Scientist: The target is a ParB/Sulfiredoxin domain-containing protein from the Terrabacteria group, and the binder is a nanobody. Residues are numbered sequentially along each chain as shown.

Target: MNVKRVNNYLDPRFERGILMQHGGYIIDDEFPCKFLIINKHEAIVDYHDYSNIEEIIDEFRFYSRHITIFYDVNNNLLKEYDEVLLDKVKINELQPSQFFVDESKVDAISTWARKEDDFIIPVIKINNEIIILDGHTRLYLANQLGINEIFIYEDSVDDYISYFVQEAKRRGIDSVKALKVLPHASYFEKWLGFCNEYFNQ

Starting nanobody: EVQLVESGGGLVQPGGSLRLSCTASGMISRIKEMGWYRQAPGNQRELAATISKFGSANYADSVKGRFTISRDKNTVYLQMNSLKPEDTAVYYCHLRARGFSGLEFHYWGQGTQVTVSS

Here is the predicted structure of the unmutated complex.
Amino acid sequence: MNVKRVNNYLDPRFERGILMQHGGYIIDDEFPCKFLIINKHEAIVDYHDYSNIEEIIDEFRFYSRHITIFYDVNNNLLKEYDEVLLDKVKINELQPSQFFVDESKVDAISTWARKEDDFIIPVIKINNEIIILDGHTRLYLANQLGINEIFIYEDSVDDYISYFVQEAKRRGIDSVKALKVLPHASYFEKWLGFCNEYFNQ
Amino acid sequence: EVQLVESGGGLVQPGGSLRLSCTASGMISRIKEMGWYRQAPGNQRELAATISKFGSANYADSVKGRFTISRDKNTVYLQMNSLKPEDTAVYYCHLRARGFSGLEFHYWGQGTQVTVSS
Repeated sequence: MNVKRVNNYLDPRFERGILMQHGGYIIDDEFPCKFLIINKHEAIVDYHDYSNIEEIIDEFRFYSRHITIFYDVNNNLLKEYDEVLLDKVKINELQPSQFFVDESKVDAISTWARKEDDFIIPVIKINNEIIILDGHTRLYLANQLGINEIFIYEDSVDDYISYFVQEAKRRGIDSVKALKVLPHASYFEKWLGFCNEYFNQ
Repeated sequence: EVQLVESGGGLVQPGGSLRLSCTASGMISRIKEMGWYRQAPGNQRELAATISKFGSANYADSVKGRFTISRDKNTVYLQMNSLKPEDTAVYYCHLRARGFSGLEFHYWGQGTQVTVSS
């Protein structure tokens, strides 16, 4: 089974609110699956009648592990996971693990940005630092909007994160404010170049 | 640093069996898929079998019914039965893992030779 997240905020197969929360998925290049986040911990799943909904939910939870309770459109419980605790923190306390933000994503998100409750960020805590695992573009926008506090939850990550953080610091990227905005093509080229250097690809 | 260590290759007669194993070492928190690819002389590397995090297996048509892939945590196995001369190749262990921000990591073993010859 092929499960792909839709990253185009203008995809006509999905409502805008679904795409804004990264809840749009295509199964086997054909069937849409939609996650509607209804609060900080719960989502409704609108899916084609597949036998392996657990694999689809796992793909969604990679980006949204704090969502732990899933219902179908008829409010039947599909899956429940262990509780994930949220903390409220200041954006200026966060250490990036990337260097760039994609200008086209910043522009797209800026038309839908809401409130501090829309920013729930996976982190890892290492040596008294709170390291951003995902959501650099959203945090950049939140900072530009004057939103000073957001929610975090702790997640797990492979050992590459320490190297990425060291490289961010070497480049002077020690805060969300220091992230560098690039045009989409330049962002893709420079991000791919960095990843290839690390993995020798 | 992630490393994949393969074993179980060798020389076998047609109709014989071999069992390959591959163990991933290093910090790998988000394994999505493990599997085996093979490359015969003069050919491109091709899929033989994969197994997902949830135990869903996928096989190339040329090995269906003869090969069985299985997984125990960070170790993947390929049971190869009814081996044919055309199965002669270097078999590479492959691991696909997810990082954040759209990152996808591919790790490869050094390869283990399988030779099917009378």

Structures and outcomes here are all computed: a structure prediction model, not a binding assay, decides how each variant fares.

The first step is F to K at position 100, in the binder's third loop, CDR3. F100 packs against the target's F62, L133, D134, D155 and V157, and its backbone hydrogen-bonds to Y160. Would you keep the variant or drop it?

Colleague: Drop it; predicted binding suffers, and the starting design remains the parent. The model can't place this variant on the target with confidence, so there are no reliable new contacts to explain the loss.

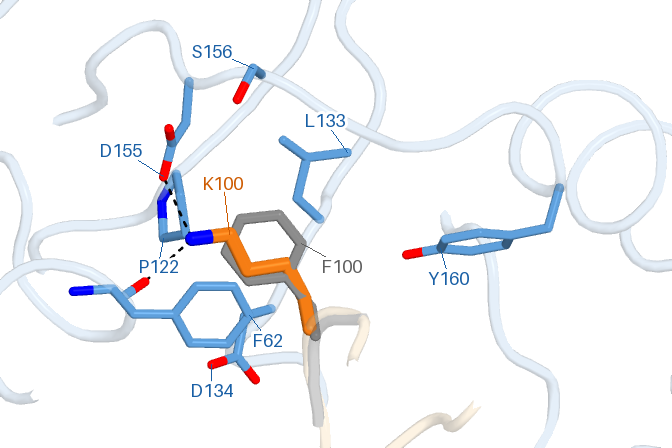
Close-up of F to K at position 100, with the old side chain gray, the new one orange, and target residues F62, P122, L133, D134, D155, S156 and Y160 blue. The close-ups each come from a single predicted structure, whose polar contacts are dashed; only those that persist from model to model count as bonds in the text.

Scientist: The next step makes two mutations together: F to K at position 100 again, plus G to L at position 99. In the parent, G99 only grazes the target's F62 and Y160, while F100 has the contacts I just gave. Is the double variant predicted to lose or gain affinity relative to the parent?

Colleague: It gains affinity by a large predicted margin and becomes the parent. The binder settles into a shifted pose. L99 packs on the target's Y160 and F199, while K100 forms a salt bridge with D155, hydrogen-bonds to the backbone of F62, and lies against F62, L133 and D134. Greasy leucine against aromatic rings and positive lysine beside an acid are both sensible matches. K100 alone falls short, so the gain seems to need L99 as well, but L99 alone is untried.

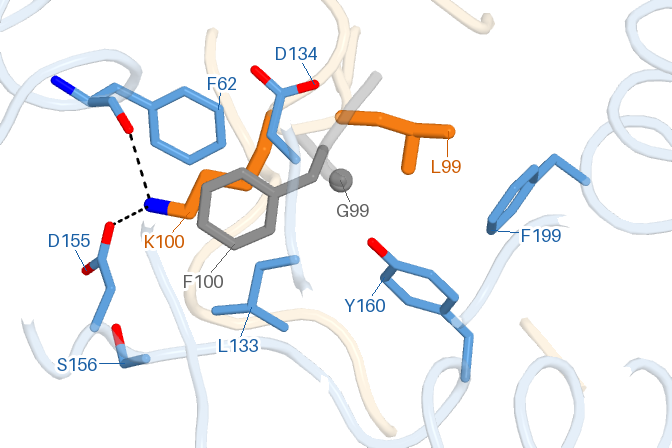
Close-up of F to K at position 100 and G to L at position 99, with target residues F62, L133, D134, D155, S156, Y160 and F199.

Scientist: Now K to R at position 53, in the second loop, CDR2. K53 makes a salt bridge with D58 on a target helix. Does the variant still hold onto the target as well as before in the model?

Colleague: Yes, and even better, so R53 joins the parent. R53 keeps the salt bridge with the target's D58 and adds a hydrogen bond to that residue's backbone. Arginine keeps the positive charge and can make more hydrogen bonds than lysine, which probably helps here.

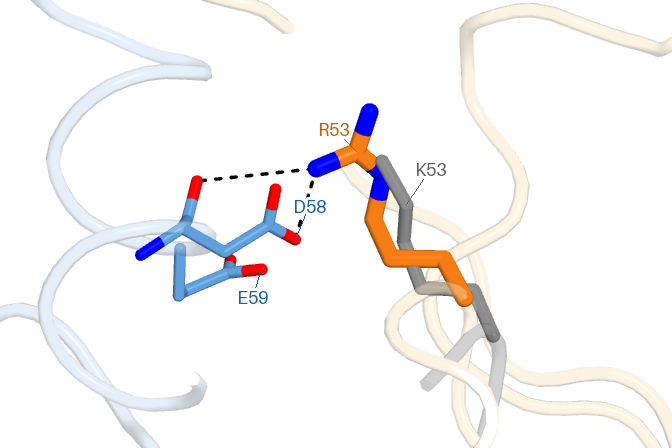
Close-up of K to R at position 53, with target residues D58 and E59.

Scientist: Next is R to Q at position 30, in the first loop, CDR1. R30 forms a salt bridge with the target's D158, packs on D158, Y160 and F199, and hydrogen-bonds to D158 through its backbone. Keep it or drop it?

Colleague: Drop it; binding is predicted to suffer, and the parent stands. Q30 keeps the backbone hydrogen bond to D158 but now packs on the target's F62. Glutamine is neutral, and its side chain makes no polar contact with D158 in the model, which may be part of the cost.

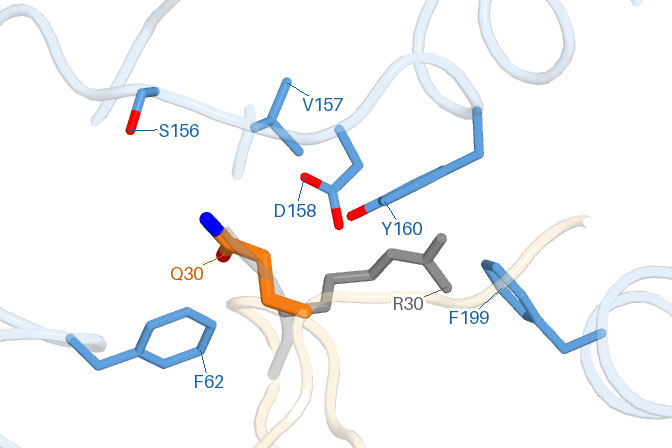
Close-up of R to Q at position 30, with target residues F62, S156, V157, D158, Y160 and F199.

Scientist: One residue back is S to F at position 29. S29 hydrogen-bonds to the target's D158 through both backbone and side chain, and packs on V157. Does the model have this variant losing or gaining affinity?

Colleague: It loses affinity, and the predicted drop is large, so the parent is unchanged. F29 keeps the backbone hydrogen bond and packs on the target's D158, Y160 and F199. Its ring can't replace the serine side chain's hydrogen bonds, and the added bulk may also fit poorly beside an acid.

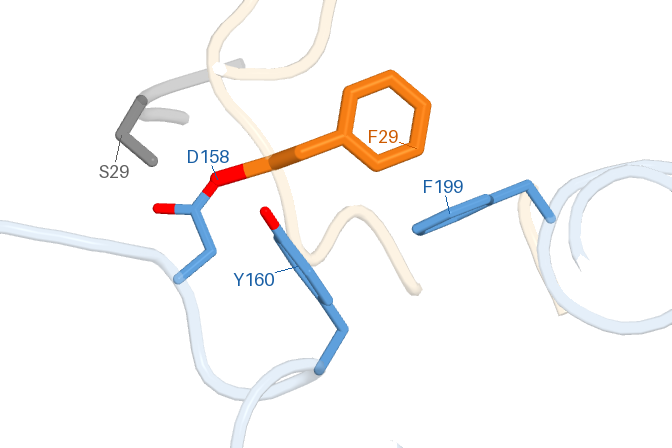
Close-up of S to F at position 29, the old binder laid onto the new pose, with target residues D158, Y160 and F199.

Scientist: This step is R to H at position 96, at the start of CDR3. R96 hydrogen-bonds to N2 on a target strand. Does the variant hold on as well as the parent in the model?

Colleague: No, it is predicted to hold on less well, and R96 stays in the parent. H96 has no lasting contact with the target. Histidine is shorter than arginine, so it probably can't reach N2.

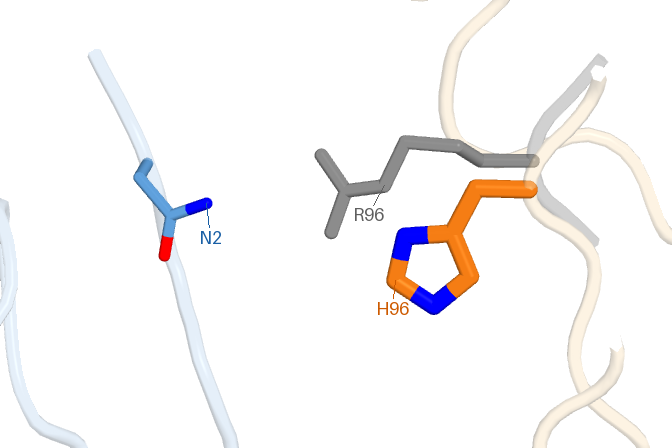
Close-up of R to H at position 96, with target residue N2.

Scientist: Then G to H at position 26, in CDR1. G26 has no side chain to offer and just skims the target's D158. Would you keep this one?

Colleague: Keep it; predicted binding improves, and H26 enters the parent. H26 hydrogen-bonds to the target's D159 and packs against it. A polar side chain beside an acid, where glycine had none, is the likely benefit.

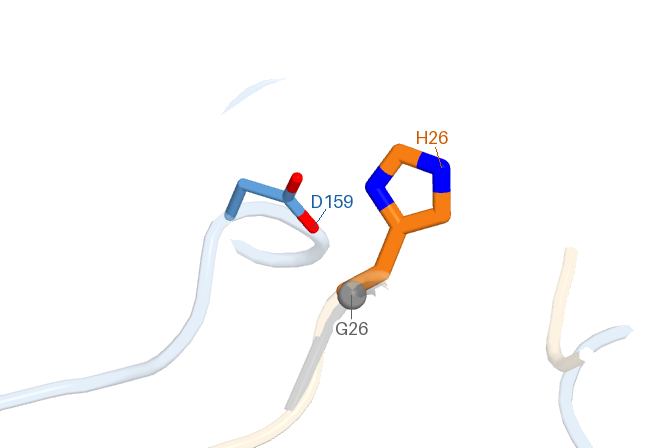
Close-up of G to H at position 26, with target residue D159.

Scientist: Back to position 30, this time R to S. R30 still has its salt bridge and backbone hydrogen bond to the target's D158, and its packing on D158, Y160 and F199. Is a gain or a loss of affinity predicted?

Colleague: Neither gain nor loss to speak of, so the parent keeps R30. S30 gives up the salt bridge and the packing, but hydrogen-bonds to the target's D158 through both side chain and backbone. Q30 had no such side-chain link, which may be why serine is tolerated better.

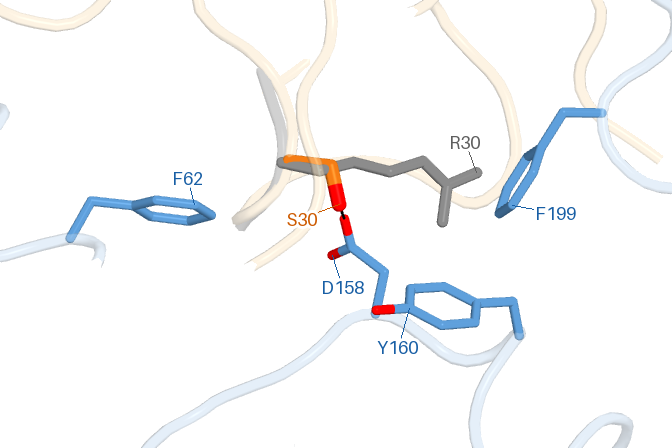
Close-up of R to S at position 30, with target residues F62, D158, Y160 and F199.

Scientist: The next mutation is I to W at position 28, also in CDR1. I28 hydrogen-bonds to the target's D158 through its backbone. Does the variant hold on as well in the model?

Colleague: No, the predicted hold is weaker, and the parent stays put. W28 makes only glancing contact with D158, and the backbone hydrogen bond is gone. Tryptophan's much larger side chain probably disturbs the loop here.

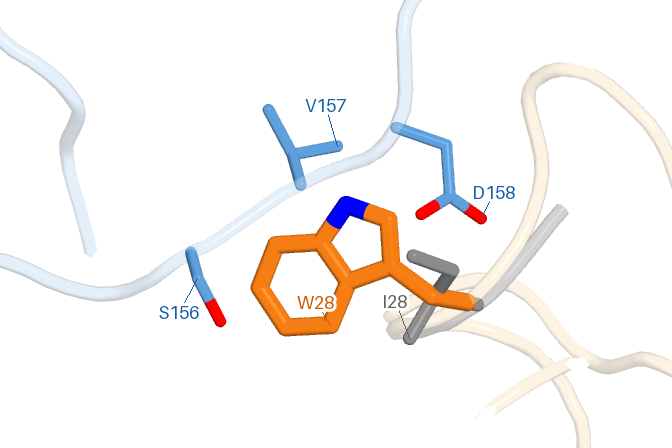
Close-up of I to W at position 28, with target residues S156, V157 and D158.

Scientist: Here two mutations come together: S to N at position 52, in CDR2, and G to Q at position 102, in CDR3. S52 hydrogen-bonds to the target's E55, and the backbone of G102 to N7. Keep the pair or drop it?

Colleague: Drop it; predicted binding suffers badly, and the parent is retained. N52 turns to the backbone of the target's M1, while Q102 hydrogen-bonds to R5 and packs on it. Both original contacts disappear, but this step can't say which mutation does the damage.

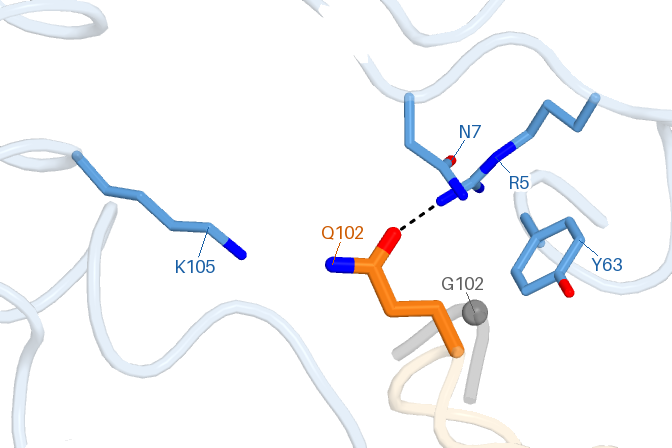
Close-up of G to Q at position 102, with target residues R5, N7, Y63 and K105.

Scientist: What about L to F at position 99? L99 packs on the target's Y160 and F199. Is the variant predicted to lose or gain affinity?

Colleague: It loses affinity, by a wide predicted margin, and the parent keeps L99. F99 packs on the same two target residues, so its own contacts don't explain the drop. Some CDR1 contacts with D158 and V157 fall away, and the larger ring may be crowding the site.

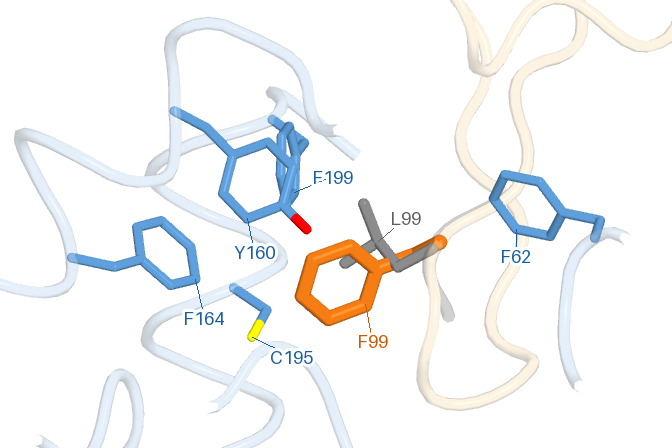
Close-up of L to F at position 99, with target residues F62, Y160, F164, C195 and F199.

Scientist: Now F to Y at position 54, in CDR2. F54 packs on the target's E54, E55 and D58. Does the model show this variant holding on as well as before?

Colleague: Yes, just as well by prediction, and with no improvement the parent keeps F54. Y54 packs on the target's E55, D58 and E59, and hydrogen-bonds to E59 and to the backbone of D58. Meanwhile R53 loses its salt bridge with D58, so the gains and losses may cancel.

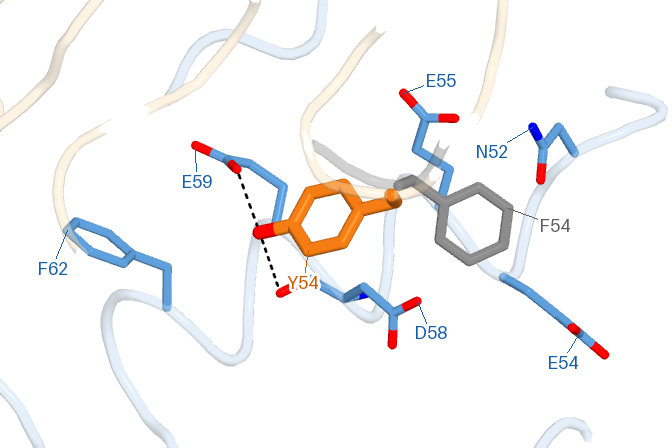
Close-up of F to Y at position 54, with target residues N52, E54, E55, D58, E59 and F62.

Scientist: This step is R to Y at position 98, in CDR3. R98 forms a salt bridge with the target's E59 and packs on F62. Would you keep it?

Colleague: Drop it; predicted binding falls sharply, and the parent is untouched. The pose shifts, and Y98 merely brushes the target's V3, F62 and Y63. Tyrosine carries no positive charge to pair with E59, which is probably a large part of the loss.

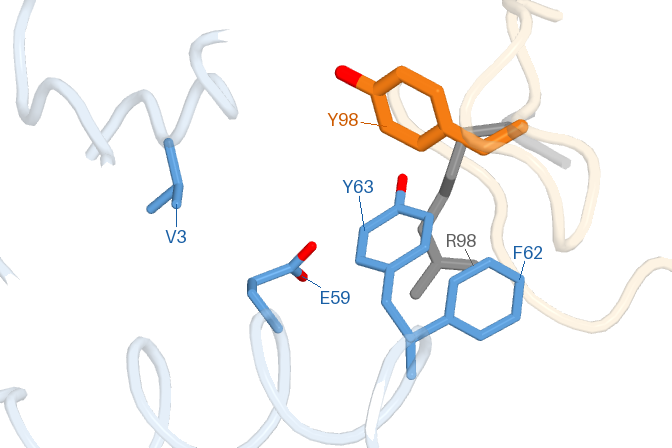
Close-up of R to Y at position 98, with target residues V3, E59, F62 and Y63.

Scientist: Position 102 returns, now alone, as G to P. The backbone of G102 hydrogen-bonds to the target's N7. Is affinity predicted to fall or rise?

Colleague: It falls a long way, so G102 stays in the parent. P102 packs on N7 but loses the hydrogen bond, and H26 lets go of the target's D159. Proline's rigid ring probably doesn't suit the backbone shape needed here.

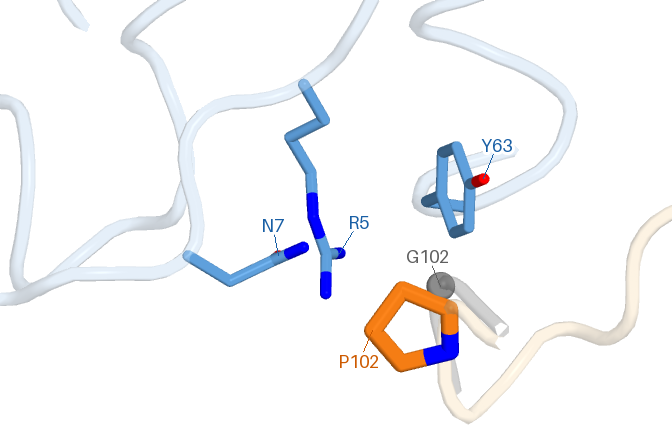
Close-up of G to P at position 102, with target residues R5, N7 and Y63.

Scientist: Another pair: S to G at position 52 and E to P at position 104, in CDR3. S52 hydrogen-bonds to the target's E55, and E104 only grazes K4. Does the double variant hold on as well in the model?

Colleague: No, it is predicted to hold on far less well, and the parent stands. The pose shifts, and neither G52 nor P104 keeps a steady contact with the target. Glycine can't replace the serine side chain's hydrogen bond, but the two mutations aren't separated, so the blame can't be assigned.

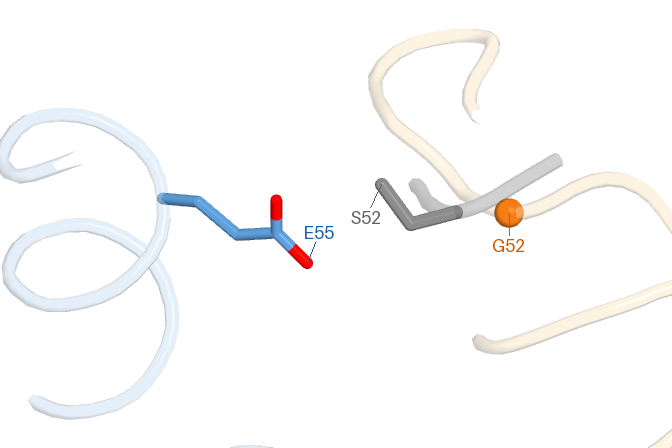
Close-up of S to G at position 52, with target residue E55.

Scientist: Which design comes out best, then?

Colleague: The parent as it now stands, with H26, R53, L99 and K100. It is predicted to bind far better than the starting nanobody, though whether it really binds is unknown.

Final nanobody: EVQLVESGGGLVQPGGSLRLSCTASHMISRIKEMGWYRQAPGNQRELAATISRFGSANYADSVKGRFTISRDKNTVYLQMNSLKPEDTAVYYCHLRARLKSGLEFHYWGQGTQVTVSS

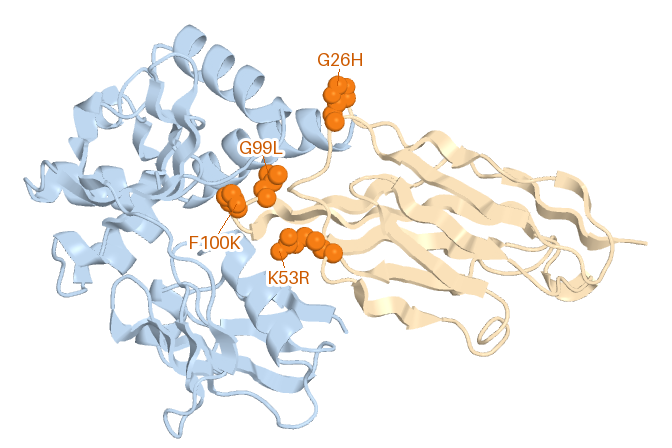
The whole final complex, with the target pale blue, the binder pale orange, and the side chains that differ from the start shown as orange spheres.

Scientist: So what does this target want from a binder?

Colleague: Above all, the predictions favor positive side chains facing its acids: R53 at D58, R98 at E59 and K100 at D155. Beside them, L99 covers the target's Y160 and F199; leucine is favored there over the larger phenylalanine. Leucine and K100 arrive together, so they share the credit.

CDR1 follows the acidic stretch around D158. The predictions favor histidine at 26, and small, polar serine over phenylalanine at 29. Position 28 favors isoleucine over tryptophan. Position 30 accepts arginine or serine, but not glutamine as readily.

Elsewhere, R96 is worth keeping for its reach to N2, and position 54 takes either phenylalanine or tyrosine. Avoid proline at 102, where glycine's backbone meets N7; glutamine there is also suspect, though it was tried only alongside a change at 52. Keeping S52 looks prudent for the same reason: both of its replacements come with a second mutation, so its own weight remains uncertain.